Biochemist: A tryptophan sits on a strand of the target, the ribosomal silencing factor RsfS from Bacillota, beneath a nanobody's CDR3 loop. These are the sequences, each numbered consecutively from its first residue.

Target: MTQVHNNLPEWVAEAASDKKARDIVIMDMQGISMVTDYFVICSANSTTQVQAIAEHMEEKMRERGIKTYHREGYREARWILIDFGTCIAHIFVEEDRRFYNLERLWNDAAQRVYEA

Starting nanobody: QVQLQESGGGLVQAGGSLRLSCAASGRTFIINGMGWFRQAPGKEREFVATIRLSSGTTYYTDSVKGRFTISRDNAKNTVYLQMNSLKPDDTAVYYCAAQLEKGAPPPFSLFYQYWGQGTQVTVSS

Predicted structure:
């Protein structure tokens, strides 16, 4: 058994991979964050690609009947947040990912690299 | 259970300065970050600045860098926003907000658990 009741972060990560997002990481935030169960963190080389990844994630989740509850940062697209409920996607330009370094700040969370 | 009280808003001419204060009170929780958002009429609430209370690390939205400075007084559970070189575009209701989670993302309102009622800042020409 590879995971229990937890296809949403995999689907979000797959959507990121479809648009060539880099360094896709799934973080298990259960018991750690008050806000959600999972983060999916990825990056891209340009704000245009960040927006394309975000749009593709929303499209693929919509096809599965999964609602976007909230989206922030789309206009500037240096860091877009998409709230899918039990999973929050974080899509960065590389520079901002390194600066904010959520993986280090949340190092108590189990983390794994998504590989397509 | 945490209450946030803003003060220092008002009317100021373009080029002027204001200092906002936000005092946290109520039940004792560990607050890991405090910051400011603003909302102009007809616009979405936007991130302005946040400070990590333990480290003093600061984060700013690009449009206020070099003009606004966030600072803290941990003994008083208070943060300050010094706003210099004010522009009419800075006109908004300014909200203080608090993050309980260590490492919470600074720019996103979703990660702030407590909010003040807001203080009006109006910048006239």
């Amino acid at each position: 058994m590879t995971q229990v009741h937890n296809n949403l972060p995999e689907w979000v990560a797959e959507a990121a991979s479809d648009k060539k997002a880099r360094d896709i990481v799934i973080m298990d935030m259960q018991g750690i964050s008050m806000v959600t169960d999972y983060f999916v963190i990825c990056s891209a080389n340009s704000t245009t690609q960040v927006q394309a990844i975000a749009e593709h994630m929303e499209e693929k989740m919509r096809e599965r009947g999964i609602k976007t509850y909230h989206r922030e940062g789309y206009r500037e697209a240096r860091w877009i947040l998409i709230d899918f409920g039990t999973c929050i996607a974080h899509i960065f330009v590389e520079e901002d990912r390194r600066f904010y370094n959520l993986e280090r700040l949340w190092n108590d969370a189990a983390q794994r690299v998504y590989e397509a | 259970q945490v209450q946030l009280q803003e003060s220092g808003g008002g009317l100021v001419q373009a080029g002027g300065s204001l200092r906002l204060s936000c005092a946290a009170s109520g039940r004792t929780f560990i607050i890991n970050g405090m910051g400011w958002f603003r909302q102009a009429p007809g616009k979405e609430r936007e991130f302005v600045a946040t400070i990590r209370l333990s480290s003093g690390t600061t984060y700013y939205t690009d449009s206020v860098k070099g003009r606004f400075t966030i600072s803290r007084d941990n003994a008083k559970n208070t943060v300050y926003l010094q706003m210099n070189s004010l522009k009419p575009d800075d006109t908004a209701v300014y909200y203080c907000a608090a993050q309980l989670e260590k490492g919470a993302p600074p720019p996103f309102s979703l990660f702030y658990q407590y909010w003040g009622q807001g203080t009006q800042v109006t910048v006239s020409s």

Structural biologist: That is the target's Trp79. Every structure and outcome here is a computed prediction, with no assay behind it. Each candidate carries substitutions in the nanobody and is compared with the baseline, the best design so far.

Biochemist: Take Gly103 to Leu with Phe111 to Leu, both in CDR3. The glycine's backbone hydrogen-bonds to the target's Trp106, while the phenylalanine rests against its Val35, Phe39, Leu81 and Ile88. What happens?

Structural biologist: The pair is predicted to be very harmful, and the nanobody cannot be placed reliably. Leucine may fill that hydrophobic patch poorly, but either substitution could be responsible.

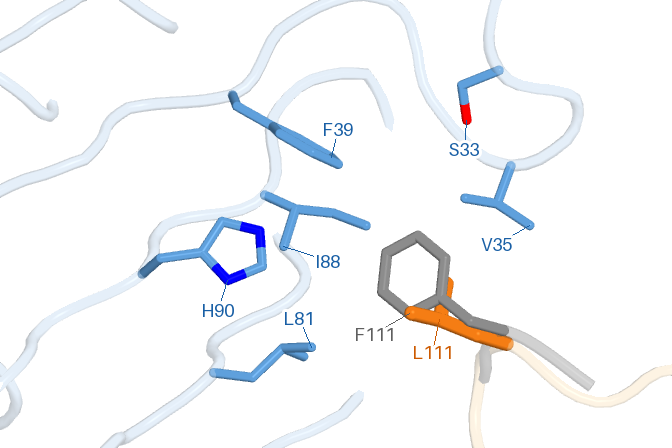
Phe111 to Leu near the target's Val35, Phe39, Leu81 and Ile88, with the old side chain gray, the new one orange and target residues blue. Only one of the repeated predictions is pictured each time, with dashes for its possible hydrogen bonds; some don't hold up in repeat predictions, and the text doesn't count them.

Biochemist: And Phe111 to Trp, on that same patch?

Structural biologist: It scores below the baseline. Tryptophan keeps the same partners, but the nanobody's Glu101, Leu110 and Gln113 lose nonpolar contacts with the target's Ser33, Asp83 and Met34, respectively. The larger ring probably displaces its neighbors.

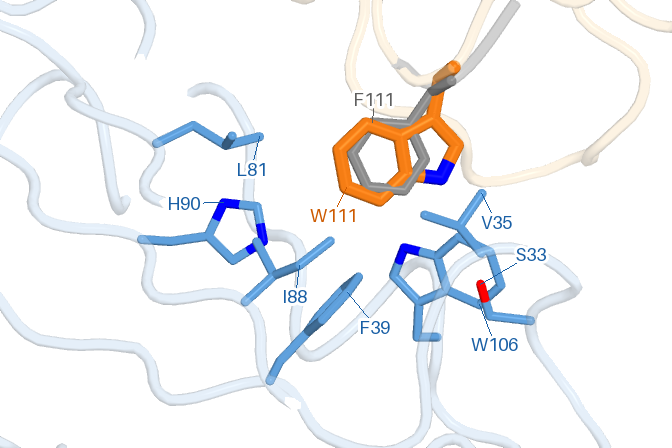
Phe111 to Trp amid the target's Val35, Phe39, Leu81 and Ile88.

Biochemist: What about Glu101 to Lys with Phe108 to Leu? The glutamate hydrogen-bonds to the target's Ser33 and Met34 backbone and touches Trp106. The phenylalanine meets its Glu72, Trp79 and Leu81.

Structural biologist: Together they are predicted to weaken binding greatly, and no dependable arrangement emerges. Lysine cannot accept hydrogen bonds as a carboxylate does, and leucine lacks a flat aromatic face. Either loss might matter.

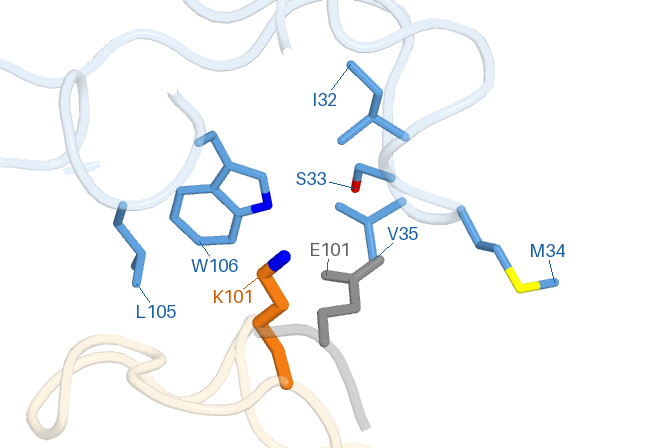
Glu101 to Lys beside the target's Ser33, Met34 and Trp106.

Biochemist: Suppose Gly103 goes to Val and Pro105 to Lys. The glycine has its backbone bond to the target's Trp106, and the proline lies against Trp79.

Structural biologist: That candidate scores far below the baseline, with its position on the target uncertain. Replacing a rigid ring with a flexible, charged chain may loosen the loop, though valine could contribute too.

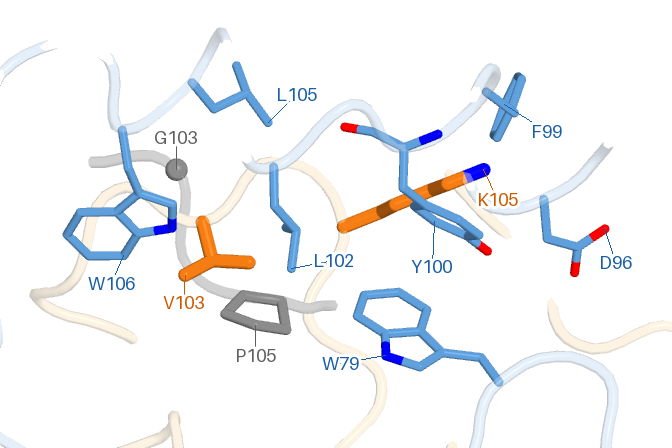
Pro105 to Lys and Gly103 to Val, laid onto the earlier design's pose, near the target's Trp79, Leu105 and Trp106.

Biochemist: How does Gly103 to Leu fare alone, at that bond to the target's Trp106?

Structural biologist: It is predicted to be harmful. The bond survives and leucine touches the target's Leu105 and Trp106, but the nanobody's Glu101 loses Trp106 and its Leu110 loses Val35. The added bulk seems to shift the loop. The drop is smaller than with Phe111 to Leu included, so that substitution likely does damage of its own.

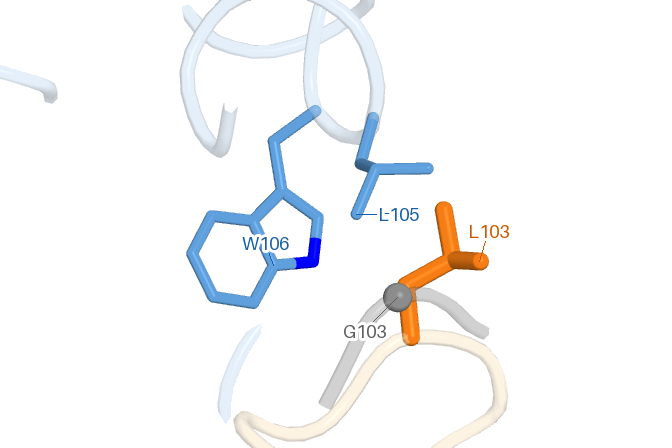
Gly103 to Leu beside the target's Leu105 and Trp106.

Biochemist: Consider Ile30 to Ser with Ser109 to Thr. Ile30, in CDR1, has no lasting target contact. Ser109, in CDR3, hydrogen-bonds to the target's Glu72 through both backbone and side chain.

Structural biologist: This pair is predicted to be helpful and becomes the baseline. Threonine keeps both kinds of bond, and Ser30 stays off the target. The contacts don't explain the gain, and neither substitution can claim it alone.

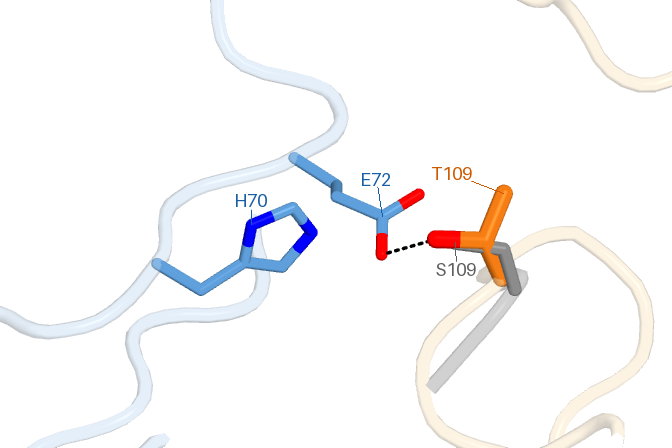
Ser109 to Thr near the target's His70 and Glu72.

Biochemist: What of Asn32 to His with Leu110 to Arg? Asn32, in CDR1, makes no regular contact. Leu110 nestles among the target's Val35, Leu81, Asp83 and Ile88, with a backbone bond to Glu72.

Structural biologist: They are predicted to be harmless, with no real gain, so the baseline stays. His32 remains off the interface. Arginine gives up Leu81 and Ile88, but forms a salt bridge with Asp83 and a hydrogen bond to Val35's backbone while keeping the Glu72 bond. Polar gains plausibly offset hydrophobic losses.

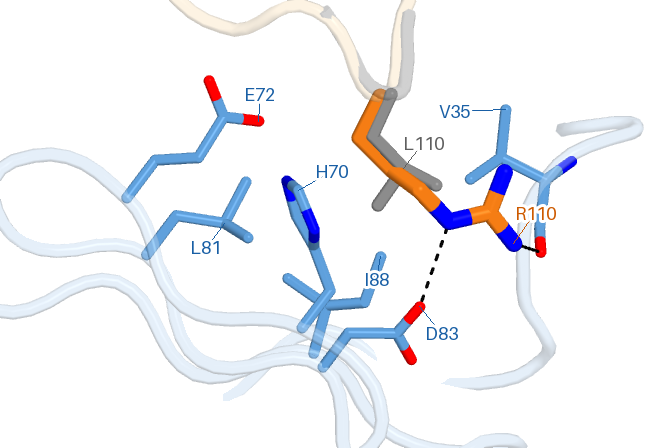
Leu110 to Arg among the target's Val35, Leu81, Asp83 and Ile88.

Biochemist: And Gly103 to Val alone, where the backbone meets the target's Trp106?

Structural biologist: Valine is predicted to weaken binding. It keeps that bond and touches the target's Leu105 and Trp106. However, the nanobody's Glu101 again loses Trp106, and its Leu110 loses both Val35 and the bond to Glu72. As with leucine, new local contacts apparently come at the expense of the wider fit.

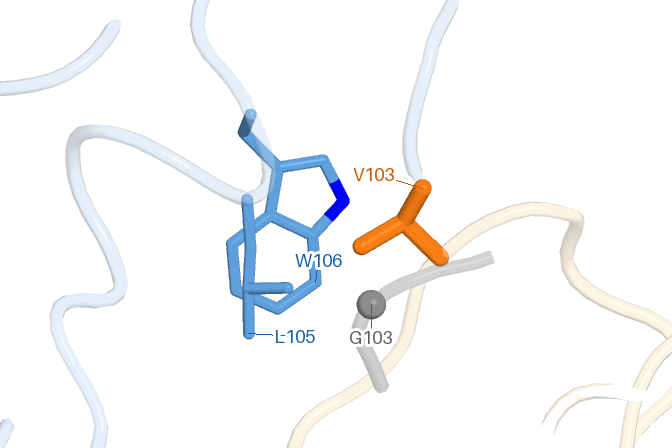
Gly103 to Val next to the target's Leu105 and Trp106.

Biochemist: Take Pro106 to Ile with Leu110 to Ile. The proline touches the target's Trp79 and Tyr100, and the leucine has its site between Val35, Leu81, Asp83 and Ile88.

Structural biologist: The result scores far below the baseline. Ile106 trades the target's Tyr100 for Trp106, while Ile110 picks up His70 but loses Ile88 and the Glu72 bond. The nanobody's Ala104 reaches the target's Leu105, but its Gly103, Pro105 and Gln113 lose their holds on Trp106, Trp79 and Met34. The loop appears to rearrange, though I can't say which substitution drives it.

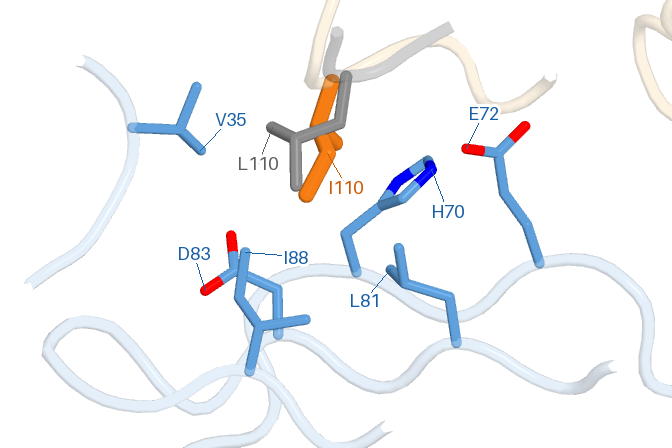
Leu110 to Ile among the target's Val35, His70, Leu81 and Ile88.

Biochemist: What about Pro107 to Gly with Thr109 to Lys? Pro107 leans on the target's Trp79, and Thr109 hydrogen-bonds to Glu72.

Structural biologist: The prediction is that they weaken binding severely. Glycine leaves Trp79 and only grazes Glu72, while lysine retains just the backbone bond. Losing proline's ring probably costs both hydrophobic surface and rigidity, although both positions change at once.

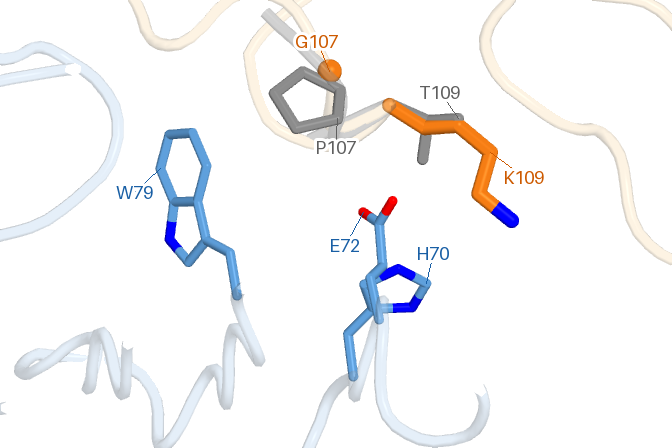
Pro107 to Gly and Thr109 to Lys near the target's Glu72 and Trp79.

Biochemist: And Pro107 to Ile with Thr109 to Lys, starting from those same contacts?

Structural biologist: That scores above the baseline and replaces it. Isoleucine touches the target's Trp79 and extends to Tyr100. Lysine keeps the backbone bond, lies along Glu72 and forms a salt bridge with it. Since the previous candidate also has lysine, position 107 separates them, presumably because isoleucine covers aromatic surface that glycine leaves bare.

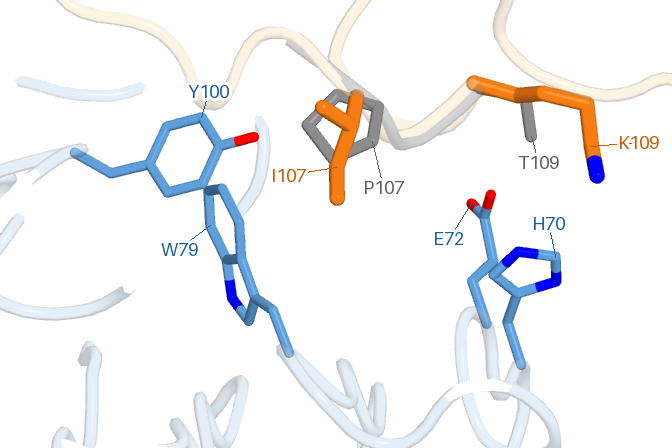
Pro107 to Ile and Thr109 to Lys near the target's Glu72, Trp79 and Tyr100.

Biochemist: What if Lys109, with its salt bridge to the target's Glu72, returns to Thr?

Structural biologist: It scores about level, and the baseline keeps lysine. Threonine touches Glu72 and hydrogen-bonds to it through backbone and side chain. The salt bridge therefore seems dispensable, which points to Ile107 as the source of the preceding gain.

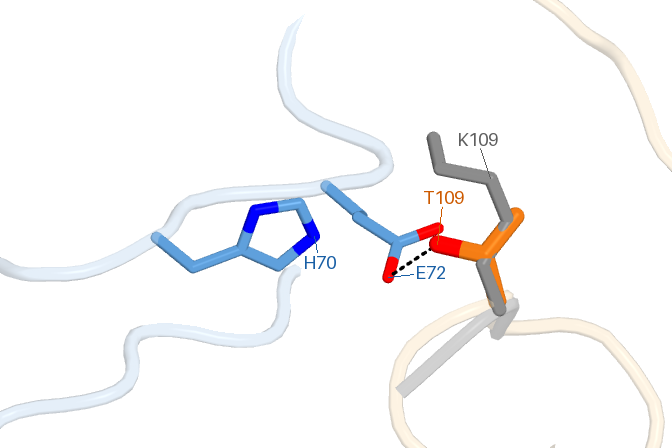
Lys109 to Thr beside the target's His70 and Glu72.

Biochemist: Consider Gly103 to Ile with Pro106 to Tyr. The glycine bonds to the target's Trp106, and the proline spans Trp79 and Tyr100.

Structural biologist: This combination is predicted to be highly harmful. Isoleucine touches the target's Leu105 and Trp106 but loses the backbone bond, and tyrosine retains only Tyr100. The nanobody's Tyr59, in CDR2, leaves the target's Phe99 and Tyr100, and its Glu101 loses nonpolar contact with Ser33. The bulkier pair may prop the interface open.

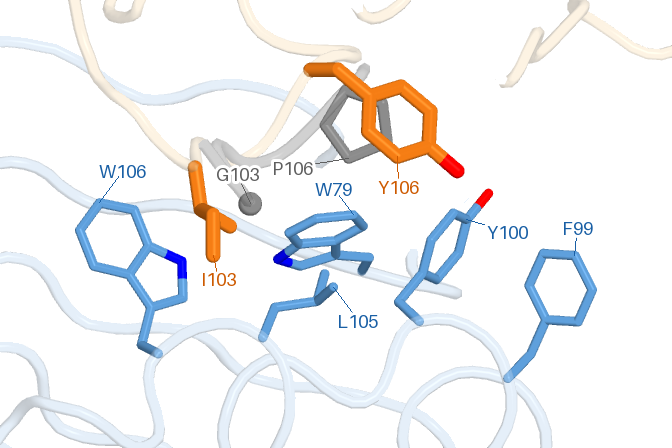
Gly103 to Ile and Pro106 to Tyr near the target's Trp79, Tyr100 and Trp106.

Biochemist: How about Lys102 to Asp? That CDR3 lysine only brushes the target's Trp106.

Structural biologist: Aspartate is predicted to strengthen binding and joins the baseline. It makes equally faint contact, so the contacts offer no explanation. An effect on loop shape or overall charge is possible, but that is conjecture.

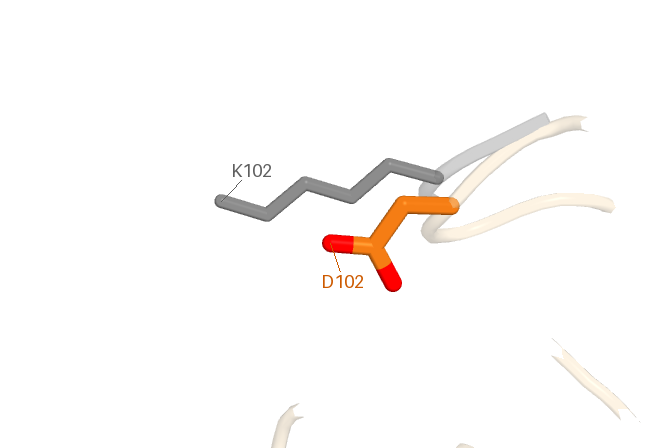
Lys102 to Asp, with no target residue close enough to be drawn.

Biochemist: And returning Ile107 to Pro, where isoleucine touches the target's Trp79 and Tyr100?

Structural biologist: Proline scores far below the baseline. It keeps Trp79 but loses Tyr100. This single substitution isolates the position, and suggests that reaching both aromatic rings matters more here than proline's stiffness.

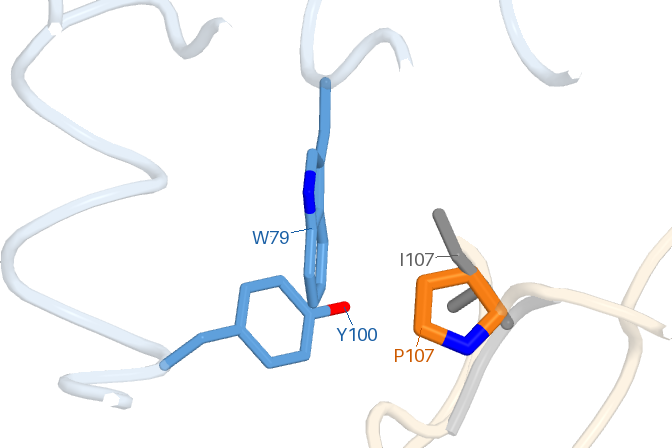
Ile107 to Pro beside the target's Trp79 and Tyr100.

Biochemist: What about Gly103 to Ser with Leu110 to Pro? Their backbones bond to the target's Trp106 and Glu72, respectively, and leucine also fills the site by Val35 and Leu81.

Structural biologist: They are predicted to be very harmful, leaving no trustworthy model of the complex. Proline has no backbone NH to donate and restricts the chain, while even serine may disturb a turn suited to glycine. Their effects can't be separated.

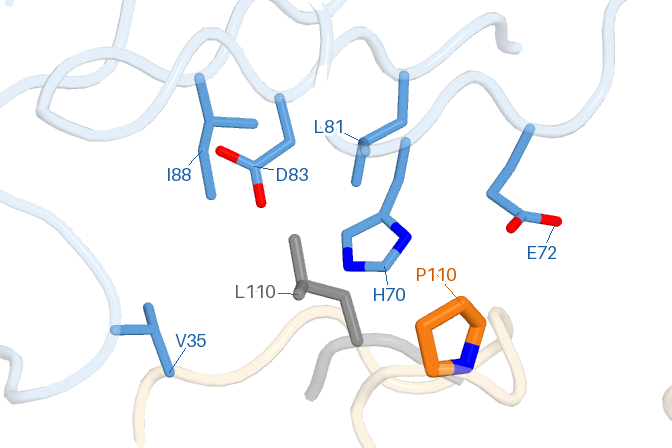
Leu110 to Pro near the target's Val35, Glu72, Leu81 and Ile88.

Biochemist: Which design comes out best overall?

Structural biologist: The one carrying Ile30 to Ser, Lys102 to Asp, Pro107 to Ile and Ser109 to Lys. It scores far above the starting nanobody, with a confidently predicted interface.

Final nanobody: QVQLQESGGGLVQAGGSLRLSCAASGRTFSINGMGWFRQAPGKEREFVATIRLSSGTTYYTDSVKGRFTISRDNAKNTVYLQMNSLKPDDTAVYYCAAQLEDGAPPIFKLFYQYWGQGTQVTVSS

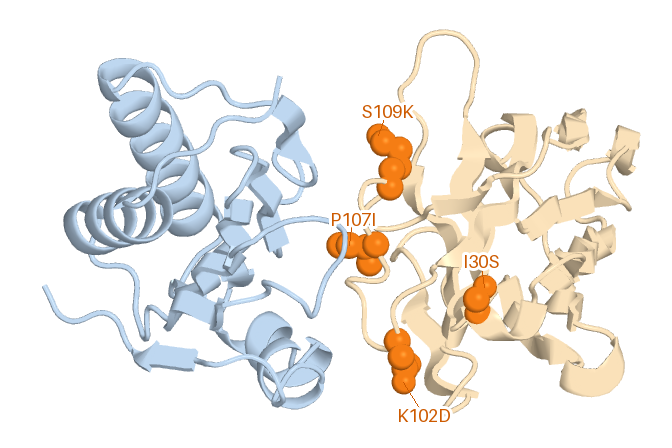
The whole final complex, with the target pale blue, the nanobody pale orange and side chains that differ from the start as orange spheres.

Biochemist: So what does this target want from a binder?

Structural biologist: The predictions favor a CDR3 that lays hydrophobic side chains over the target's Trp79 and Tyr100. Isoleucine at 107 has the clearest support, flanked by Pro105, Pro106 and Phe108, whose replacements appear only in pairs. Phe111 suits the target's patch around Val35, Phe39 and Leu81. Beside it, position 110 takes leucine, or apparently an arginine that reaches the target's Asp83.

Among polar contacts, they favor keeping Glu101 against the target's Ser33 and Met34, and backbone bonds from 109 and 110 to its Glu72. Lysine and threonine serve about equally at 109, and aspartate is preferred over lysine at 102. The predictions argue against replacing Gly103, enlarging Phe111 to tryptophan, or putting glycine or proline at 107. Extra bulk here tends to be unfavorable when it costs neighboring residues their contacts.